# Antibody Fv designs against a Bilophila wadsworthia Arm domain

The target is the Arm DNA-binding domain-containing protein of Bilophila wadsworthia.

Target sequence: MPLTDTRIKAAKPTDKVYKIYDAEGLYIEVPLTGSKRWRFKYRINGKEKRISLGIYPEIGLKDARENVMKLESRLRRAGTPAS

Starting Fv, numbered sequentially along each chain: VH: QVQLVQSGAEVKKPGSSVKVSCKASGGTFSKLAIGWVRQAPGQGLEWVGSVIASDGETNYARKFQGRVTITADKSSNIAYMELTSLRFEDTAVYYCARIGDYDDDDDDVDLDTGFDVWGQGTTVTVSS VL: QSALTQPPSASGSPGQSVTISCTGTYNDDDIFTPISWYQQHAGKVPKLMIFEDNLRASGVPDRFSGSKSGNTASLTVSGLQAEDEADYYCSSLDVIKQRWVFGGGTKLTVL

Predicted complex (target, then binder):
């Protein structure tokens, strides 16, 4: 299911780092301590890679999605499809 | 807890080659990415290239493409950087450094941590 | 074609704050990738200070802080101490080219 701000705010640390997926390879990572972090999984040269897109809430859900769209556009121009 | 120990200083002539080693200990080598960064006297840091130990994937800086070969030997936990056709301007300290840790949920390398563990450096002097 | 531009020098007096900038020039003029910061004392190996834009590496005092706005990252050193005198480098990964880049470095002088 896509994320909402309510769902992100309600996410609590557990005994293990965990992920909550949005769409198009975007997810938020909930650490044991500290800020929740945006991650983006993508493919380049046939391999899956991961990159941070910033810290929630400094980077909001809308901004994280826009950053994914910008990066996917750049990856497409380079001939690398989004995963 | 990961430590990187590099081979000793080298003095080389122009046109020759150098191969620097970087032995990793205290971690799981097959989950490492190893980068090579050099620093000429009085100059800044310059990335040369990197290797992902698990599959041997390499990436090189444009200026070194064609002269550098970076490898990882999982059986010995050693990464190597070989630079050929040496020039006077290749005189530098060459560092190996770990790039991030492997995410246990994925096969990808986590490049977000940057260069968090550094070797002691290997001085390569190119002189006639 | 990525480049990271830093001022060549910065200075401050003990107890003051100093900010060092790192401005990226990617094709779309945005930095999408995390910035890391390295401290290098003369004759020593570089040391990771900040990663993922604003996270401190283990053992780094909280008077070192990182931020990023648009295509400019900043390292702020507050409560400046003599031991903070060093060269500072930013670095980032170009996710399209899969290549790292370092800034040219900033020599921080403590008066």
């Amino acid at each position: 299911m896509p994320l909402t701000d309510t769902r992100i705010k309600a996410a609590k640390p557990t005994d293990k780092v965990y992920k909550i997926y949005d769409a198009e390879g975007l997810y938020i990572e909930v650490p044991l301590t500290g800020s929740k972090r945006w991650r983006f999984k993508y493919r380049i040269n046939g391999k899956e890679k991961r990159i941070s897109l910033g810290i929630y809430p400094e980077i909001g859900l809308k901004d994280a999605r826009e950053n994914v769209m910008k990066l996917e556009s750049r990856l497409r121009r380079a001939g690398t499809p989004a995963s | 807890q990961v430590q990187l120990v590099q081979s000793g200083a080298e003095v080389k002539k122009p046109g020759s080659s150098v191969k620097v080693s970087c032995k990793a200990s205290g971690g799981t080598f097959s989950k490492l990415a190893i980068g090579w960064v050099r620093q000429a006297p009085g100059q800044g840091l310059e990335w040369v290239g990197s290797v992902i130990a698990s599959d041997g994937e390499t990436n090189y800086a444009r200026k070194f493409q064609g002269r550098v070969t970076i490898t990882a030997d999982k059986s010995s936990n050693i990464a190597y950087m070989e630079l050929t056709s040496l020039r006077f301007e290749d005189t530098a300290v060459y560092y190996c450094a770990r790039i991030g840790d492997y995410d246990d949920d994925d096969d990808d390398v986590d490049l977000d941590t940057g260069f968090d563990v550094w070797g002691q450096g290997t001085t390569v002097t190119v002189s006639s | 074609q990525s480049a990271l531009t830093q001022p060549p020098s910065a200075s401050g007096s003990p107890g003051q704050s100093v900010t060092i900038s790192c401005t990226g020039t990617y094709n779309d003029d945005d930095i999408f990738t995390p910035i890391s910061w390295y401290q290098q004392h003369a004759g020593k190996v570089p040391k990771l200070m900040i990663f993922e834009d604003n996270l401190r590496a283990s053992g780094v005092p909280d008077r070192f802080s990182g931020s990023k706005s648009g295509n400019t990252a900043s390292l702020t050193v507050s409560g400046l101490q003599a031991e903070d005198e060093a060269d500072y480098y930013c670095s980032s990964l170009d996710v399209i080219k899969q290549r790292w880049v370092f800034g040219g470095g900033t020599k921080l002088t403590v008066l």

All structures here are computed models, and all binding outcomes are predictions drawn from them, not measurements.

## The central basic patch and CDR-L2

Design 1 is H:D108E + L:E52Q + L:I96V (H: and L: mark the binder's heavy and light chains; unprefixed residues are the target's). In the starting Fv, the current reference, H:Asp108 rests against Glu48, L:Glu52 forms salt bridges with Arg37 and Arg39, and L:Ile96 contacts Arg74 and Leu75. The mutations leave the predicted association about unchanged, so the reference stays. The longer H:Glu108 pairs with Lys41 and Arg50, L:Gln52 hydrogen-bonds to Ser52 without the salt bridges, and L:Val96 keeps only Leu75. Gains and losses may cancel.

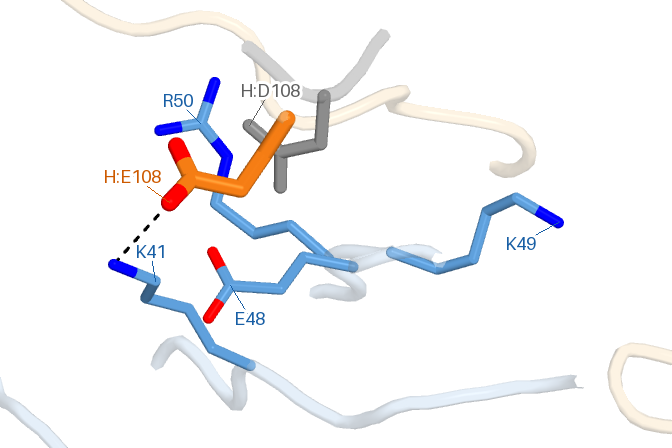
H:D108E near Lys41, Glu48, Lys49 and Arg50, with the old side chain gray, the new one orange and target residues blue. Only one of the repeated predictions is pictured each time, with dashes for its possible hydrogen bonds; the discussion ignores those that don't recur across predictions.

Design 2, L:F32G + L:E52R, removes a ring that lies against Asn67 and reverses the charge facing Arg37 and Arg39. Predicted affinity roughly matches the reference, which is retained. The pose shifts: L:Arg52 hydrogen-bonds to Ser52, the L:Gly32 backbone bonds to Arg74, and L:Asp94 also pairs with Arg74. The L:Glu52 salt bridges appear replaceable when other contacts form.

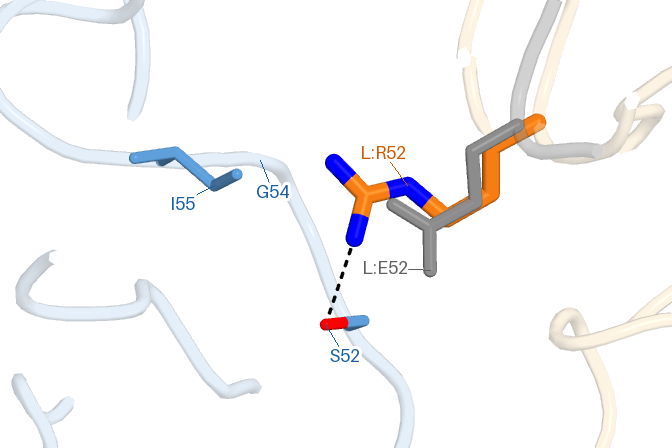
L:E52R near Ser52, Gly54 and Ile55, with the old binder laid onto the new pose.

## Acidic residues in CDR-H2 and other loops

Design 3 is H:E57P + H:D108Y. H:Glu57 pairs with Lys47 and Lys49, and H:Asp108 touches Glu48. The variant is predicted to bind worse and is dropped. Its placement is too uncertain to assign contacts. Losing acids against a basic surface, or constraining CDR-H2 with proline, could be responsible.

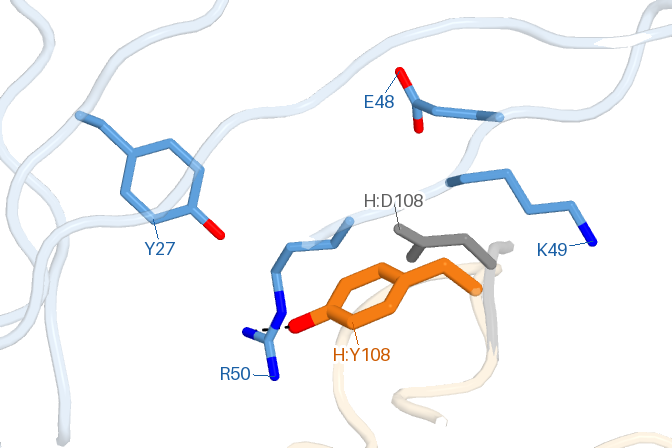
H:D108Y with Tyr27, Glu48, Lys49 and Arg50.

Design 4 is H:D55S + H:E57T + L:D28E. Both heavy-chain acids pair with Lys47, H:Glu57 also reaches Lys49, and L:Asp28 pairs with Arg77. Relative to the reference, the mutations greatly weaken the predicted association and are discarded. Again no reliable arrangement emerges. Removing both acidic partners of Lys47 is a plausible cause, though the light-chain change may contribute.

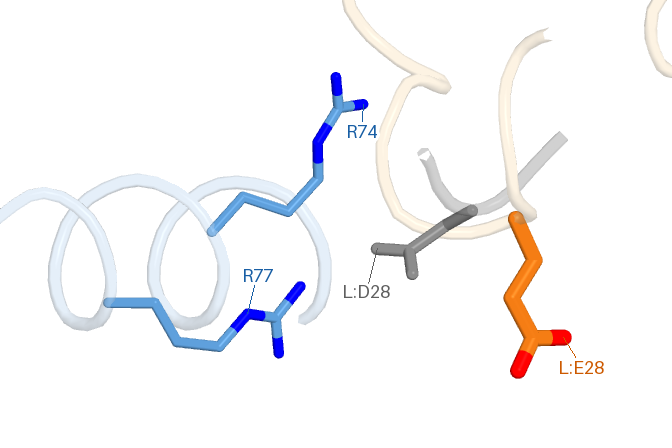
L:D28E near Arg74 and Arg77, with the variant laid onto the earlier design's pose.

## CDR-H3 around Arg50

Design 5, H:L111D, replaces a leucine with no persistent target contact. Predicted affinity increases, and this becomes the reference. H:Asp111 forms a salt bridge with Arg50. The pose also shifts, bringing L:Ile31 against Leu75 and L:Ile96 against Ala78, while L:Glu52 loses some contact with Arg37. The likely benefit is that an idle hydrophobic side chain now complements a positive charge.

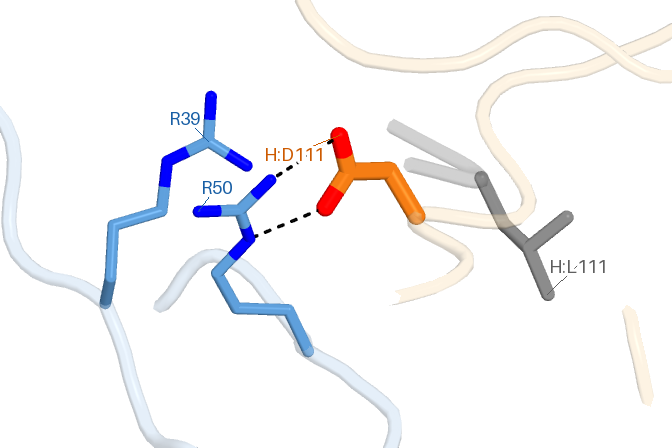
H:L111D with Arg39 and Arg50.

Design 6 is H:D105E + L:D28A + L:L55F. In the new reference, H:Asp105 pairs with Arg50 near Glu29, the L:Asp28 backbone bonds to Arg74, and L:Leu55 leans on Arg37. The variant is predicted to bind much worse and is not kept. The model cannot place it reliably, so contacts do not explain the loss or single out a mutation.

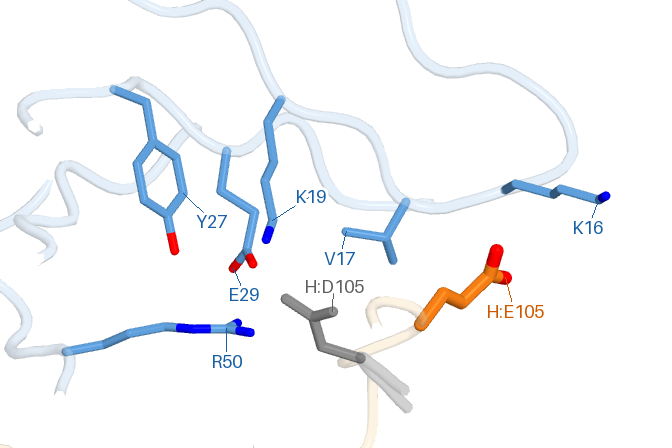
H:D105E with Lys19, Tyr27, Glu29 and Arg50 among the surrounding target residues.

Design 7 is H:Y102F + H:D111S + L:D29F. H:Tyr102 lies against Arg39, while H:Asp111 and L:Asp29 pair with Arg50 and Arg77, respectively. The mutations weaken the predicted association, and the reference stands. Neither phenylalanine finds a lasting contact, and H:Ser111 only grazes Arg50. The lost charge pairs probably matter, although neither is tested alone here.

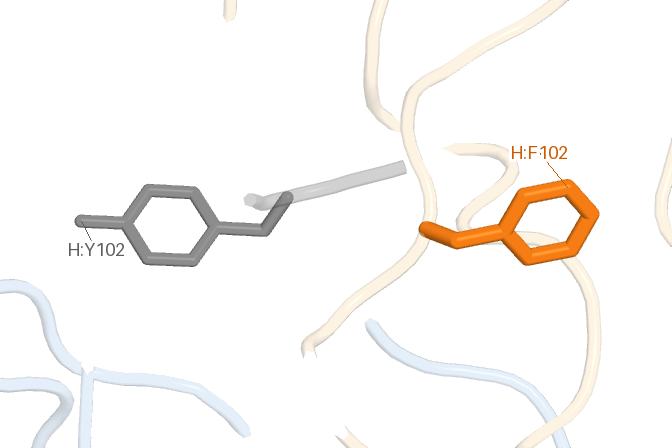
H:Y102F, with the old binder laid onto the new pose and no target residue close enough to draw.

## The Ile51–Ser52 strand and flanking contacts

Design 8, L:P34D, changes a proline that sits against Ile51 and Ser52. Predicted affinity decreases, and the mutation is set aside. L:Asp34 hydrogen-bonds to the Ser52 backbone but loses Ile51. A carboxylate is costly to strip of water and finds no salt bridge here, and the loop may also miss proline's rigidity.

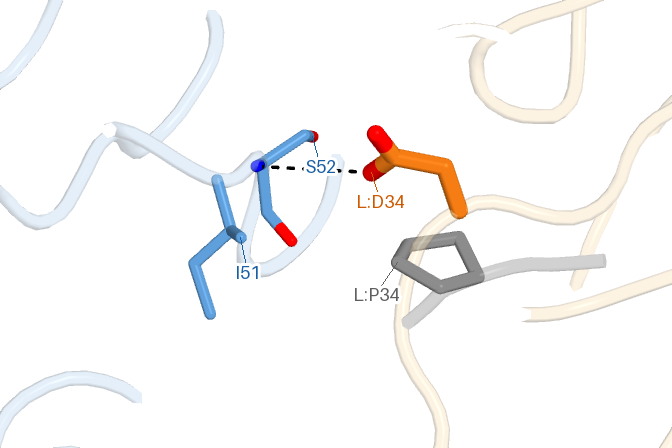
L:P34D beside Ile51 and Ser52.

Design 9 is H:I52D + L:I96V. H:Ile52 touches Lys47, and L:Ile96 contacts Leu75 and Ala78. The variant is predicted to bind better, and both mutations enter the reference. H:Asp52 forms a salt bridge with Lys47, H:Glu57 gains a hydrogen bond to Asn45, and the smaller L:Val96 only brushes Ile44, Leu75 and Ala78. A polar residue may suit the lysine better than isoleucine does, but the two mutations' effects cannot be separated.

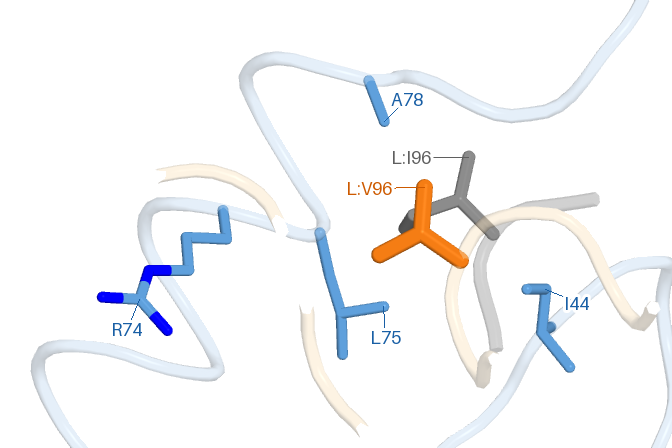
L:I96V with Ile44, Arg74, Leu75 and Ala78.

Design 10 applies L:P34D to this reference, where the proline contacts Ser52. The mutation sharply weakens the predicted association and is not adopted. L:Asp34 hydrogen-bonds to Ser52, while H:Tyr102 loses its contact with Arg39. The new bond apparently cannot make up for replacing the ring with a charge.

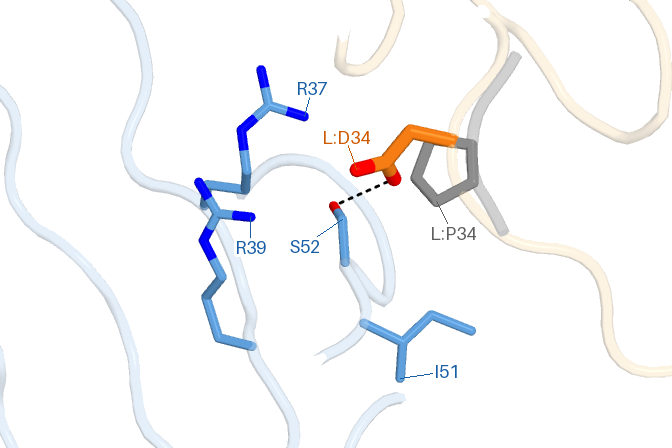
L:P34D with Arg37, Arg39, Ile51 and Ser52.

Design 11, H:A53P + L:P34D, changes an alanine with no stable target contact and the same proline beside Ser52. Predicted affinity falls far below the reference, which stays. H:Pro53 makes no lasting contact either, and L:Asp34 scarcely reaches Ser52. Given its behavior alone, L:P34D could account for the loss.

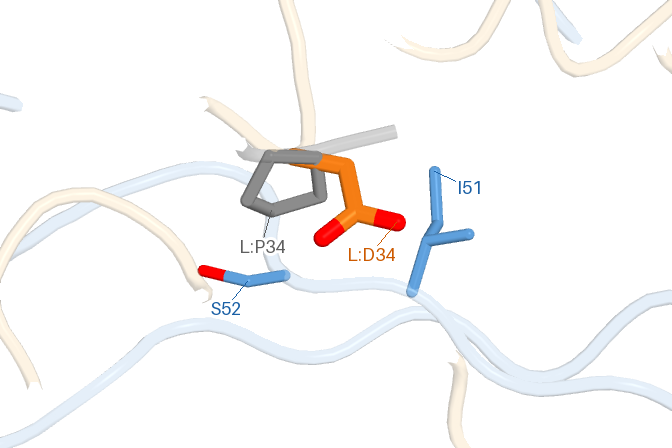
L:P34D, from the variant with H:A53P, near Ile51 and Ser52.

Design 12 is H:G114N + L:P34D. The glycine has no consistent target contact, and the proline rests on Ser52. The variant is predicted to bind much worse and is dropped. H:Asn114 gains no steady partner, and L:Asp34 hydrogen-bonds to Ser52. Aspartate at this position thus fares poorly in each background tried.

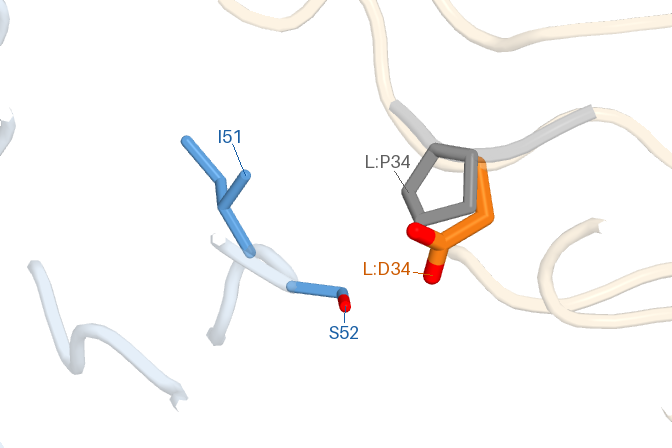
L:P34D, from the variant with H:G114N, near Ile51 and Ser52.

## CDR-H3 across the target's sheet

Design 13 is H:D52S + H:Y102R + L:T33S. H:Asp52 pairs with Lys47, H:Tyr102 lies against and hydrogen-bonds to Arg39, and L:Thr33 touches Ile51. The mutations strengthen the predicted association, and all three carry into the new reference. H:Arg102 forms a salt bridge with Glu29, despite sitting near Arg39 and Arg50. H:Ser52 keeps only slight contact with Lys47, and L:Ser33 has no steady contact. Elsewhere, H:Asp110 pairs with Lys49 and L:Asp30 with Arg74.

Arginine may help by complementing Glu29, an acid that otherwise faces the loop's aspartates, but it is not tested alone. The H:Asp52 salt bridge appears dispensable in this combination.

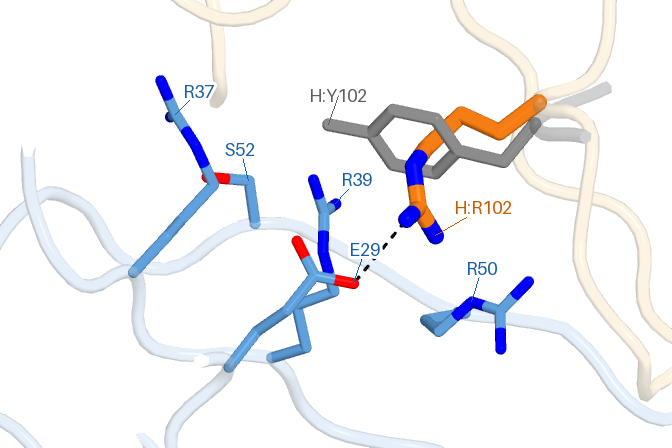
H:Y102R with Glu29, Arg37, Arg39, Arg50 and Ser52.

Design 14, H:D111W, replaces an aspartate paired with Arg50. Predicted affinity decreases steeply, so the aspartate stays. H:Trp111 lies against Lys49, the pose shifts, and H:Glu57 loses Asn45. Together with the leucine and serine variants, this suggests that the position needs negative charge more than hydrophobic bulk.

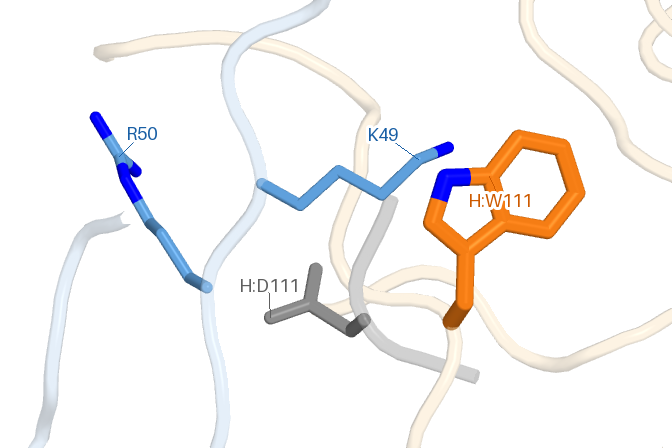
H:D111W near Lys49 and Arg50.

Design 15 is H:D104N + L:D94Y. H:Asp104 pairs with Lys19 and Arg50 near Glu29, and L:Asp94 pairs with Arg74. The variant is predicted to bind far worse and is discarded. H:Asn104 only skims Arg50, L:Tyr94 has no stable contact, and the salt bridges from H:Asp110 to Lys49 and L:Asp29 to Arg77 also disappear. Losing charge pairs on both sheet and helix probably explains the drop, with each mutation's share unknown.

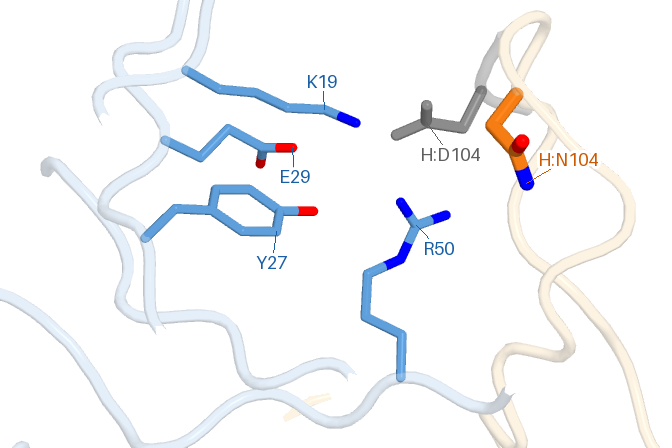
H:D104N with Lys19, Tyr27, Glu29 and Arg50.

Design 16, H:D108I, changes an aspartate that now makes only glancing contact with Glu48. Relative to the reference, it greatly weakens the predicted association and is not kept. H:Ile108 lies against Lys41, Glu48, Lys49 and Arg50, while H:Val109 loses its packing against Glu48 and Arg50. New salt bridges form nearby, so contacts alone do not explain the loss. The aspartate may support the loop's shape or its overall attraction to this basic surface.

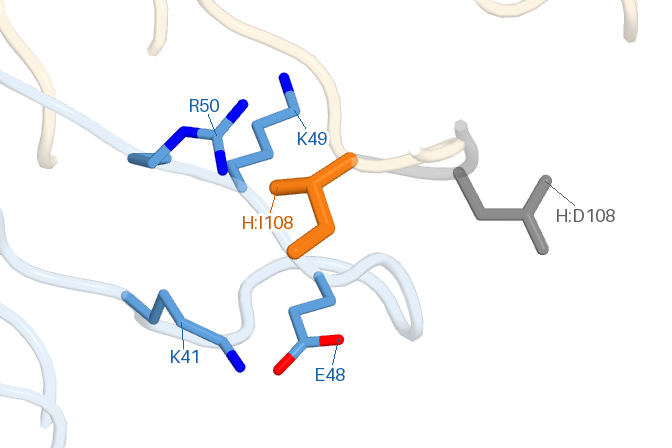
H:D108I with Lys41, Glu48, Lys49 and Arg50.

## What the target wants from a binder

Design 13 is the best overall, with a confidently modeled interface and much better predicted binding than the start. Its net mutations are H:I52S + H:Y102R + H:L111D + L:T33S + L:I96V.

Final Fv: VH: QVQLVQSGAEVKKPGSSVKVSCKASGGTFSKLAIGWVRQAPGQGLEWVGSVSASDGETNYARKFQGRVTITADKSSNIAYMELTSLRFEDTAVYYCARIGDRDDDDDDVDDDTGFDVWGQGTTVTVSS VL: QSALTQPPSASGSPGQSVTISCTGTYNDDDIFSPISWYQQHAGKVPKLMIFEDNLRASGVPDRFSGSKSGNTASLTVSGLQAEDEADYYCSSLDVVKQRWVFGGGTKLTVL

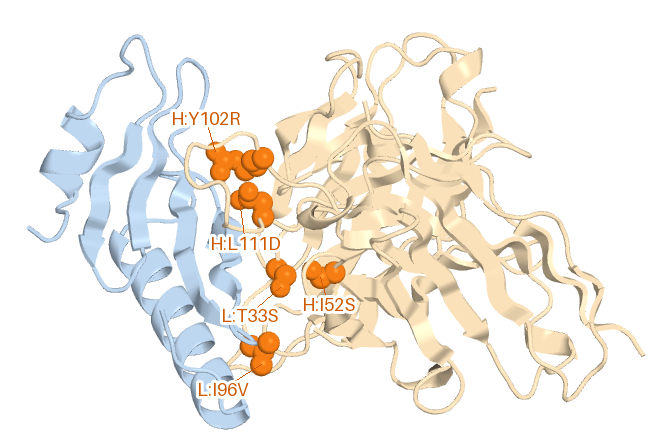
The whole final complex, with the target pale blue, the binder pale orange and side chains that differ from the start as orange spheres.

The predictions favor an acidic CDR-H3 spread over Lys19, Lys41, Lys49 and Arg50, using H:Asp104 to H:Asp106 and H:Asp110 to H:Asp112. The best-supported choice is H:Asp111 facing Arg50. H:Arg102 opposite Glu29 is a plausible exception to the preference for acids.

Around that core, the favored design places H:Asp55 and H:Glu57 at Lys47, and L:Asp29, L:Asp30 and L:Asp94 at the helical Arg74 and Arg77, though these are not tested individually. Nonpolar contacts come from L:Pro34 at Ile51 and Ser52, L:Val95 at Tyr42 and Ile51, L:Ile31 at Leu71 and L:Val96 at Leu75. L:Glu52 appears more tolerant of change.

The predictions disfavor aspartate in place of L:Pro34, large hydrophobic residues in place of H:Asp108 or H:Asp111, and removing several acids together. Additional contacts alone do not ensure better predicted binding on this highly charged surface.